# Reading an antibody interface on aureocin A53

A tryptophan, with its broad indole ring, sits between a valine and a lysine on a helix of our target, the bacteriocin aureocin A53 from Paenibacillus. What should an antibody Fv offer this residue and its surroundings?

Target sequence: MIAKIIAYIIKYGSKAWDVIKVAIGSAWSSFKAAWDAGVWKATQWLVERSVYVEIIYEALKAVFGDN

Starting Fv: VH: QVQLVQSGAEVKKPGASVKVSCKASGYTFTEFFMHWVRQAPGQGLEWVGWIEPEEGITFYAQKFRGRVTMTRDTSISTAYMELSRLRSDDTAVYYCARMDIEVLGLAFDYWGRGTLVTVSS VL: QAVLTQPPSVSGAPGQRVTISCTGSSSKIGADDPVHWYQQLPGTAPKLLIYGNNKRPSGVPDRFSGSKSGTSASLAITGLQAEDEADYYCQSGEGSGAAVVFGGGTQLTVL

Predicted starting complex, target first:
Amino acid sequence: MIAKIIAYIIKYGSKAWDVIKVAIGSAWSSFKAAWDAGVWKATQWLVERSVYVEIIYEALKAVFGDN
Amino acid sequence: QVQLVQSGAEVKKPGASVKVSCKASGYTFTEFFMHWVRQAPGQGLEWVGWIEPEEGITFYAQKFRGRVTMTRDTSISTAYMELSRLRSDDTAVYYCARMDIEVLGLAFDYWGRGTLVTVSS
Amino acid sequence: QAVLTQPPSVSGAPGQRVTISCTGSSSKIGADDPVHWYQQLPGTAPKLLIYGNNKRPSGVPDRFSGSKSGTSASLAITGLQAEDEADYYCQSGEGSGAAVVFGGGTQLTVL
Repeated sequence: MIAKIIAYIIKYGSKAWDVIKVAIGSAWSSFKAAWDAGVWKATQWLVERSVYVEIIYEALKAVFGDN
Repeated sequence: QVQLVQSGAEVKKPGASVKVSCKASGYTFTEFFMHWVRQAPGQGLEWVGWIEPEEGITFYAQKFRGRVTMTRDTSISTAYMELSRLRSDDTAVYYCARMDIEVLGLAFDYWGRGTLVTVSS
Repeated sequence: QAVLTQPPSVSGAPGQRVTISCTGSSSKIGADDPVHWYQQLPGTAPKLLIYGNNKRPSGVPDRFSGSKSGTSASLAITGLQAEDEADYYCQSGEGSGAAVVFGGGTQLTVL
């Protein structure tokens, strides 16, 4: 799931972040800060906060995935 | 039990293209990034790029943008790297390598044996 | 300048200890950026030796160890053996992007 989240953000940019904001609310700014510090730092943010991984992935997949 | 099996050696002329394959087994192919890394004779490792296999999303090293294309076929768990407009300094062994994100912290835990691509006139 | 710098070669006698350094230029190895190490025996693919600065995968002997201080990482090999003669690479993620970066490699010779 984490690899797919990273790939969606790289491909869809601000549109992916709009989905993430809705999906995880106030936590989005912490995730965005990690992403801005480095894509691989954002993977660490997700590993450490595994409760958000499925929530973010399912939200992104629902909007951008081929199902 | 994880294996990455690469296609055989290739000899090409300058200006041609080459497509190298990497067949994965022993794990869920779509759950891990696949990276490509090359090594010219007597030289170090040089990262080429990655593909996310489920969505087919790619990211390439700046040096290779415009000449490299990474694809996959999820039905046969196989990743591909195509390099076009070959030059003699593209002669190298090309490796596929799986990146582990969650357990090993972005390490390459499994590597293919490599595919030698020789570009000579 | 996203370069990881390693000495080109190191050598040691059987039973001795050697170290291989890996230093990031321009903060490519920050305090929280993990460094991984690979062993490449002649004619073979690289093999993961150390991950997350200092952790050993199953099957790697404890005479291989890693450490990191600031922007510098180090691989130590104690009880040096003839089969340790190989090339060694460090690897990290490129800080501001989605790329990875390798060190230039170090050739270890066992005398």

Every structure and outcome here is computed, not measured. Numbering runs sequentially along each chain, and residues marked heavy or light belong to the antibody.

At the start, that tryptophan, target Trp40, lies against heavy Phe33, Trp50, Met99 and Leu106. CDR-H2 runs along the target helix bearing Lys4, Ala7, Tyr8 and Lys11, while light Asp32 and Asp33 form salt bridges with target Lys41. Each candidate is made from, and compared with, the best design so far, and only improvements carry forward.

## Candidate 1

Might you tell me whether heavy p.Thr30Asp makes a weaker binder?

Prediction: Not weaker, just equivalent.

Threonine and aspartate alike only graze target Lys4 from this CDR-H1 position. The new negative charge forms no salt bridge, which may be why it adds nothing.

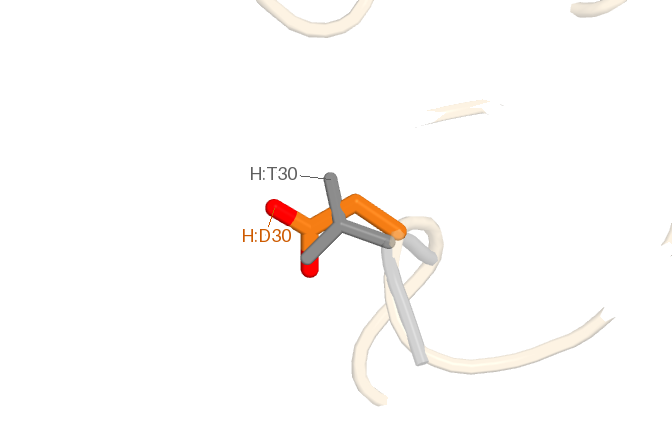
Heavy p.Thr30Asp, with the old side chain gray and the new orange; target residues, blue in close-ups, are too distant to appear here. Here and below, any dashes link polar atoms that lie close in one sampled model; the description keeps to bonds found in a majority of the models.

## Candidate 2

Does heavy p.Glu55Asp/p.Glu102Pro reduce affinity for the target?

Prediction: No, affinity seems steady.

The shorter acid in CDR-H2 keeps its hydrogen bond to target Tyr8 and stays near the like-charged Asp66. In CDR-H3, proline rests against target Ile2 as glutamate does. The pose shifts, but both positions keep their roles.

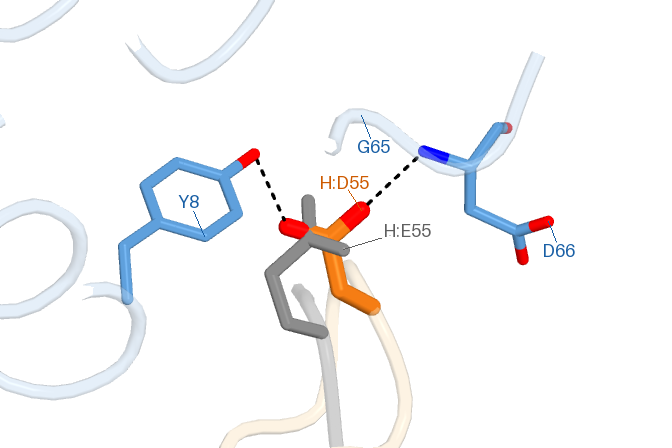
Heavy p.Glu55Asp with target Tyr8, Gly65 and Asp66.

## Candidate 3

What happens to binding if we go with heavy p.Ile57Phe/light p.Gly97Val?

Prediction: Nothing really; it is roughly unchanged.

In CDR-H2, phenylalanine keeps isoleucine's contacts with target Ala7 and Lys11 and adds Tyr8. The CDR-L3 valine reaches target Ile10. However, the pose moves and heavy Phe33 and Trp50 leave target Trp40, so gains and losses may cancel.

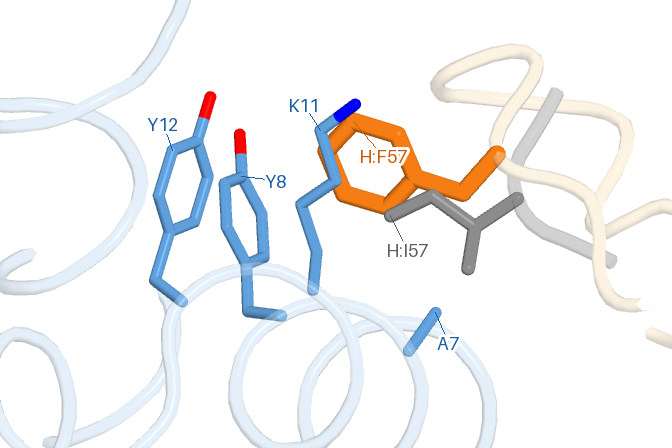
Heavy p.Ile57Phe with target Ala7, Tyr8, Lys11 and Tyr12.

## Candidate 4

Could you say whether the Fv attaches better after light p.Ala98Ser/p.Ala99Val?

Prediction: No, about as before.

In CDR-L3, light Ala98 touches target Val39, and light Ala99 makes a backbone hydrogen bond to target Trp40. Neither replacement holds a lasting contact. New heavy-chain packing on target Ala7 and Tyr8 in the shifted pose perhaps compensates.

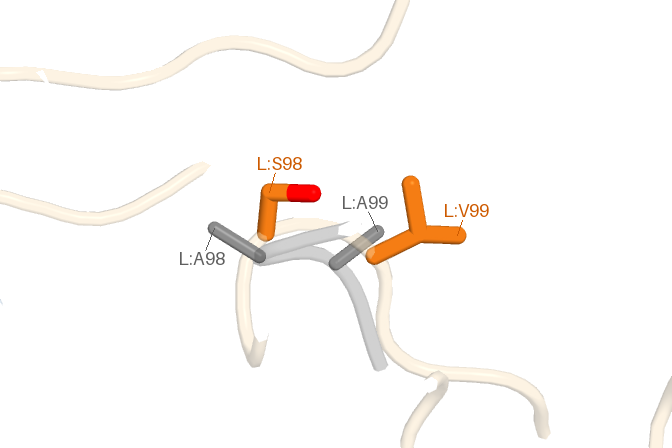
Light p.Ala98Ser/p.Ala99Val, with the old binder laid onto the new pose and no target residue near enough to draw.

## Candidate 5

What verdict would you give heavy p.Leu106Phe?

Prediction: Neutral; binding is flat.

This CDR-H3 leucine leans on target Trp40, and the larger ring also reaches Val39. Meanwhile heavy Phe33 and Trp50 lose the tryptophan. Either hydrophobic side chain seems acceptable here.

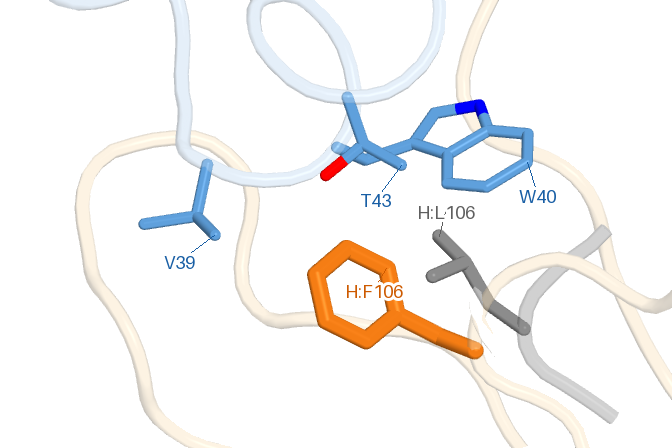
Heavy p.Leu106Phe with target Val39, Trp40 and Thr43.

## Candidate 6

Evaluate heavy p.Glu102Asp/light p.Ala99Val: better binder, worse binder, or equivalent?

Prediction: Equivalent.

The shortened acid loosens its contact with target Ile2, and the valine loses alanine's backbone hydrogen bond to target Trp40. As the pose adjusts, heavy Glu55 gains a hydrogen bond to target Tyr57 and a salt bridge to Lys61, possibly offsetting those losses.

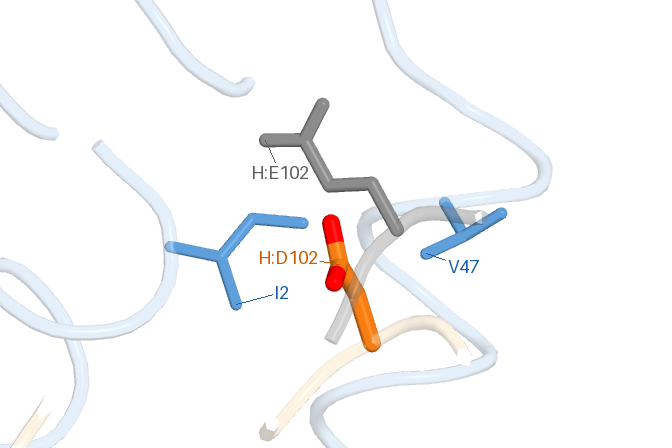
Heavy p.Glu102Asp with target Ile2 and Val47.

## Candidate 7

I wonder, does light p.Gly93Glu make this a weaker binder?

Prediction: Not weaker; stronger, in fact.

Glycine in CDR-L3 hardly reaches target Trp40. Glutamate lies against target Gly38 and Val39 and hydrogen-bonds to the backbone of Val39 and Trp40. A helix begins here, and the free backbone NH groups of a first turn make good partners for a carboxylate. That plausibly explains the gain, although the pose also shifts, bringing heavy Ile57 onto target Tyr8. The mutation carries forward.

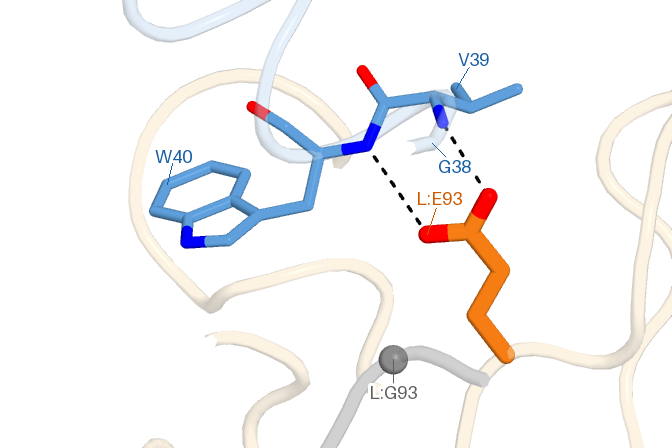
Light p.Gly93Glu with target Gly38, Val39 and Trp40.

## Candidate 8

Does heavy p.Phe33Asn reduce affinity?

Prediction: Yes, affinity seems to decrease.

The CDR-H1 phenylalanine covers target Ala3 and Ile6, whereas asparagine only brushes Ala3. A small polar amide is probably a poor match for this nonpolar patch, and a new salt bridge from heavy Glu52 to target Lys4 does not rescue it.

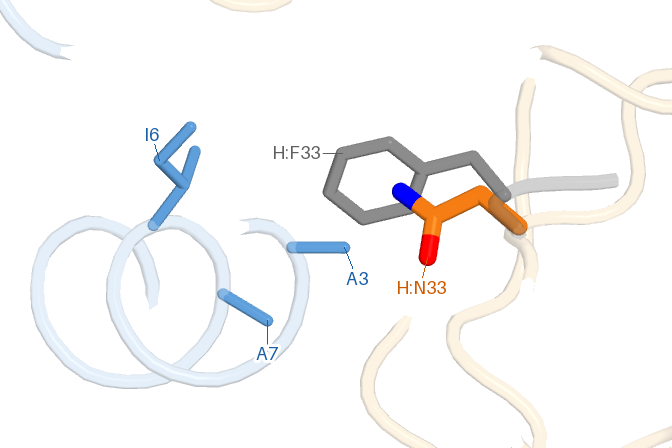
Heavy p.Phe33Asn with target Ala3, Ile6 and Ala7.

## Candidate 9

What happens to binding with heavy p.Ile57Trp/light p.Glu93Leu?

Prediction: Binding gets far weaker.

In a shifted pose, the bulky tryptophan meets target Ile10 and Val39 instead of Ala7, Tyr8 and Lys11. Leucine touches target Trp40, but its side chain cannot make glutamate's hydrogen bonds. Either change could be costly, and we cannot divide the blame.

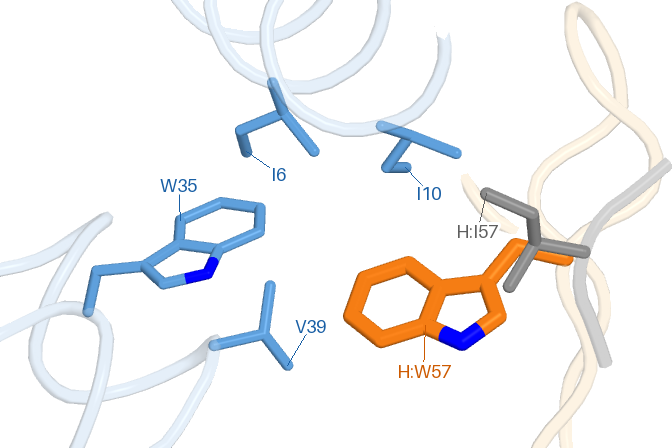
Heavy p.Ile57Trp with target Ile6, Ile10, Trp35 and Val39, the old binder laid onto the new pose.

## Candidate 10

Would you say the Fv attaches better after heavy p.Ile57Gln?

Prediction: No, it attaches far less well.

Glutamine still meets target Ala7 and Lys11, but trades packing on Tyr8 for a hydrogen bond to its backbone. Heavy Thr30 also loses a backbone hydrogen bond to target Lys4. Burying an amide means stripping away its water, so the likely lesson is that this spot prefers hydrophobic contact.

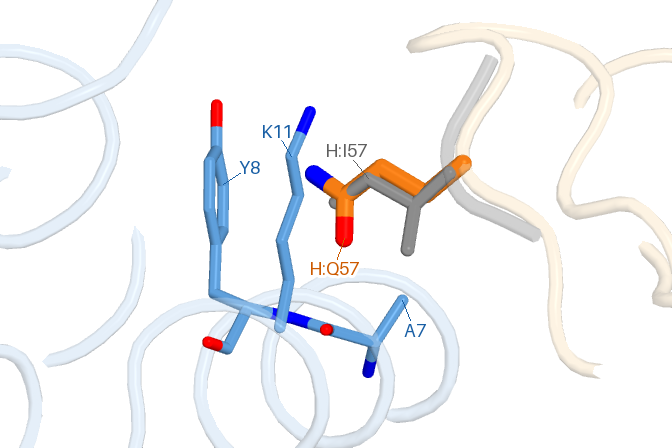
Heavy p.Ile57Gln with target Ala7, Tyr8 and Lys11.

## Candidate 11

What is your verdict on light p.Gly97Thr/p.Ala98Leu?

Prediction: Favourable; binding goes up.

Threonine, like glycine, only skims target Ile10. Leucine extends alanine's contact with target Val39 to Ile10, bridging hydrophobic residues on separate helices. That bridge is the likelier cause, though neither mutation is tested alone. The gain comes even as light Glu93 loses its hydrogen bond to target Val39. Both mutations carry forward.

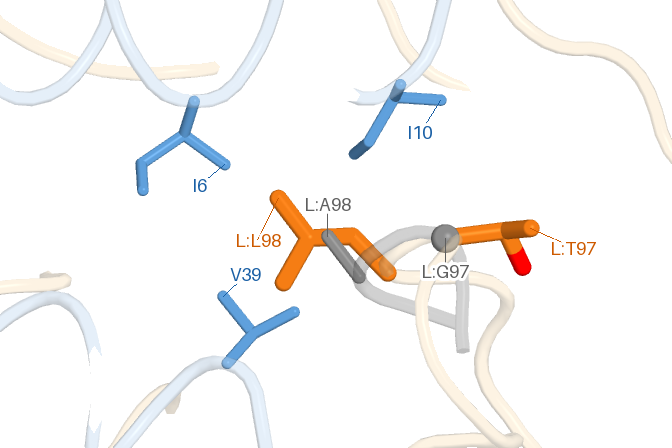
Light p.Gly97Thr/p.Ala98Leu with target Ile6, Ile10 and Val39.

## Candidate 12

Evaluate heavy p.Ile101Val: better, worse, or equivalent?

Prediction: An equivalent binder.

One carbon smaller, valine preserves this CDR-H3 position's packing on target Ile2 and Ala3 and its backbone hydrogen bond to Thr43. It exchanges packing on target Thr43 for Ile6, apparently an even trade. Isoleucine stays.

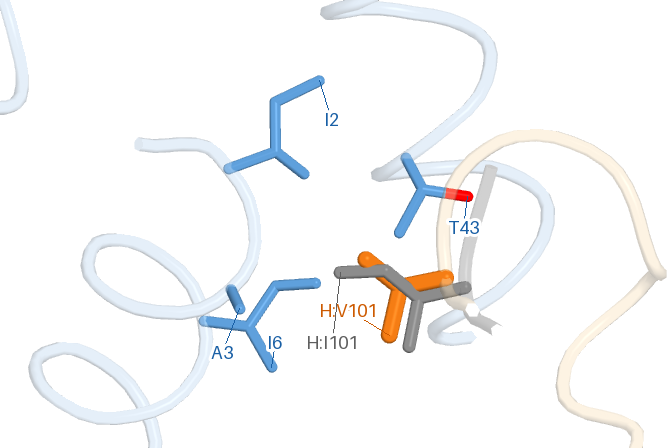
Heavy p.Ile101Val with target Ile2, Ala3, Ile6 and Thr43.

## Candidate 13

Might light p.Gly30Arg/p.Ser96Asn leave us with a weaker binder?

Prediction: Not weaker, but stronger.

Where glycine has no stable contact, the CDR-L1 arginine lies against target Ala37 and hydrogen-bonds to its backbone. In CDR-L3, asparagine keeps serine's packing on target Trp35 and adds a hydrogen bond to that backbone. Both are donors, which may suit the exposed carbonyls at a helix's end. Light Glu93 also regains its bond to target Val39. The pair shares the credit and joins the best design so far.

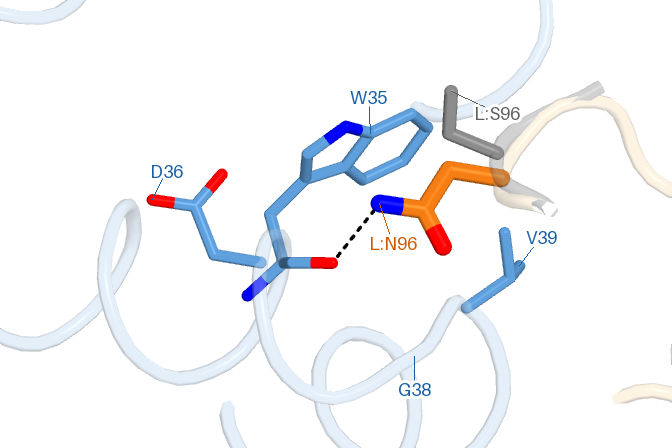
Light p.Ser96Asn with target Trp35, Asp36, Gly38 and Val39.

## Candidate 14

Does light p.Pro34Phe/p.Leu98Ile lower affinity?

Prediction: Yes, affinity seems to fall.

In CDR-L1, phenylalanine adds target Lys41 to proline's contact with Trp40. Isoleucine, like leucine, meets target Ile6, Ile10 and Val39. These local contacts do not explain the decline. The cost may lie with heavy Ile101, which loses target Ile2, Ala3 and its hydrogen bond to Thr43, despite gaining one to Trp40.

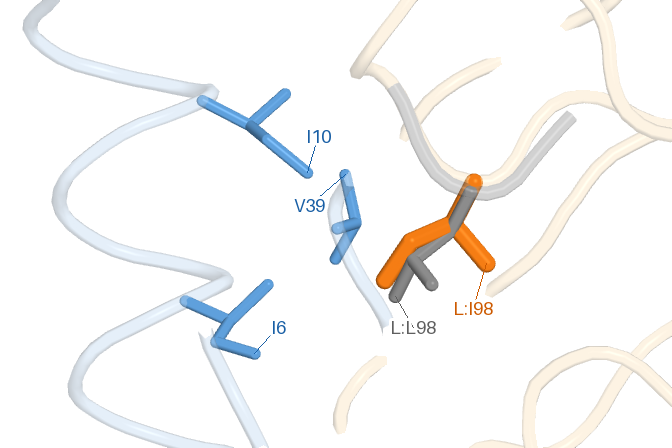
Light p.Leu98Ile with target Ile6, Ile10 and Val39.

## Candidate 15

What becomes of binding with heavy p.Leu104Tyr/light p.Asn96Thr?

Prediction: It gets weaker.

The CDR-H3 leucine grazes target Trp40, while tyrosine finds no steady partner. Threonine stays against target Trp35 but lacks asparagine's hydrogen bond. Heavy Ile101 again lets go of target Ile2, Ala3 and its bond to Thr43, so several losses could contribute.

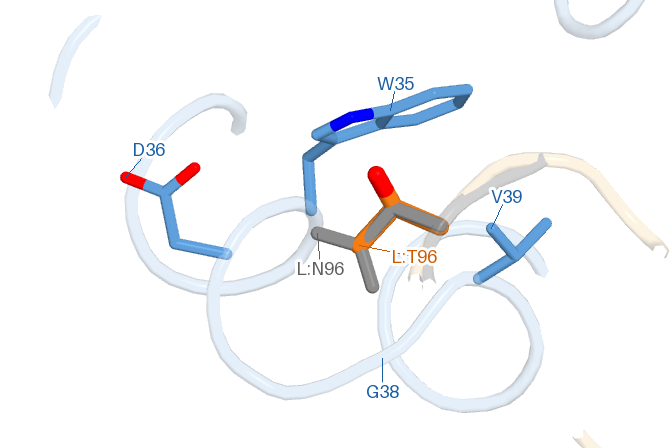
Light p.Asn96Thr with target Trp35, Asp36, Gly38 and Val39.

## Candidate 16

Could you tell me whether the Fv attaches better after heavy p.Glu55Phe/p.Ile57Val?

Prediction: No, it attaches much less well.

Phenylalanine lies against target Lys4, Tyr8 and Tyr57, but gives up glutamate's hydrogen bond to Tyr8 and salt bridge to Lys61. Valine retains target Ala7 and Lys11 but falls short of Tyr8. The lost polar bonds, the lost packing, or both may be responsible.

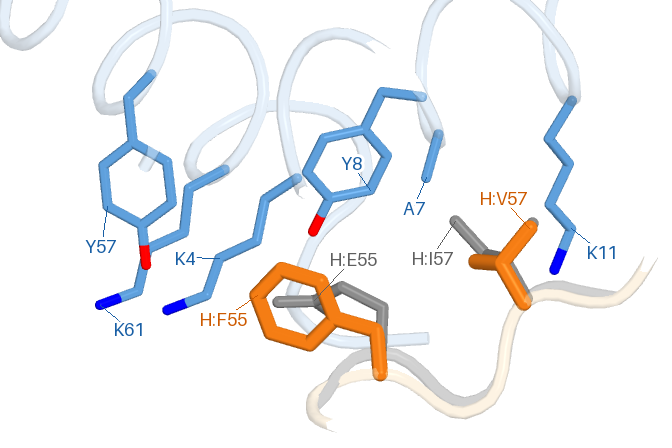
Heavy p.Glu55Phe/p.Ile57Val with target Lys4, Ala7, Tyr8, Lys11, Tyr57 and Lys61.

## What does this target want?

The best design overall is candidate 13, carrying light p.Gly30Arg/p.Gly93Glu/p.Ser96Asn/p.Gly97Thr/p.Ala98Leu. It is predicted to bind far better than the start, with a confidently modelled interface.

Final Fv: VH: QVQLVQSGAEVKKPGASVKVSCKASGYTFTEFFMHWVRQAPGQGLEWVGWIEPEEGITFYAQKFRGRVTMTRDTSISTAYMELSRLRSDDTAVYYCARMDIEVLGLAFDYWGRGTLVTVSS VL: QAVLTQPPSVSGAPGQRVTISCTGSSSKIRADDPVHWYQQLPGTAPKLLIYGNNKRPSGVPDRFSGSKSGTSASLAITGLQAEDEADYYCQSEEGNTLAVVFGGGTQLTVL

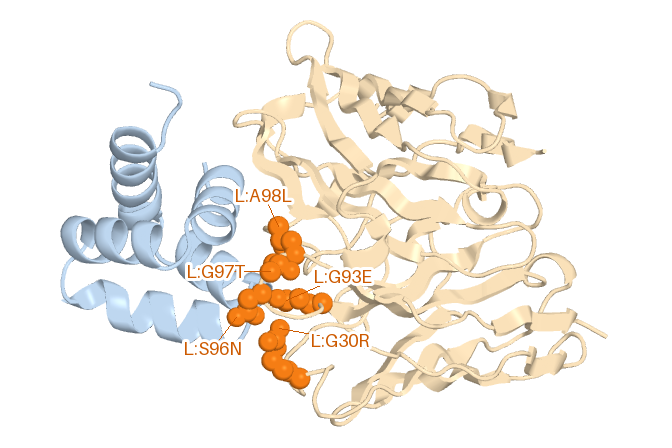
The whole final complex, target pale blue and binder pale orange, with side chains that differ from the start as orange spheres.

From the light chain, the predictions favour side chains that hydrogen-bond to the target backbone around Gly38. Light Glu93 is supported by a single mutation, and light Arg30 and Asn96 as a pair. They also favour light Leu98, introduced alongside Thr97, as a hydrophobic bridge across target Ile6, Ile10 and Val39. Target Trp40 keeps nonpolar partners in heavy Leu106 and light Pro34.

From the heavy chain, they favour hydrophobic cover for the target's first helix: heavy Phe33 over target Ala3, Ile6 and Ala7, isoleucine or valine at heavy 101, and heavy Ile57 against target Tyr8. Phenylalanine also reaches that tyrosine and appears tolerated in a paired change. An acid at heavy 55 seems worth keeping for its polar contacts.

The predictions argue most directly against polar amides at heavy 33 and 57. Paired mutations add cautions about losing the light chain's hydrogen bonds or dislodging heavy Ile101. No candidate that adds an aromatic ring improves predicted binding, so avoid assuming that a larger side chain means a better fit.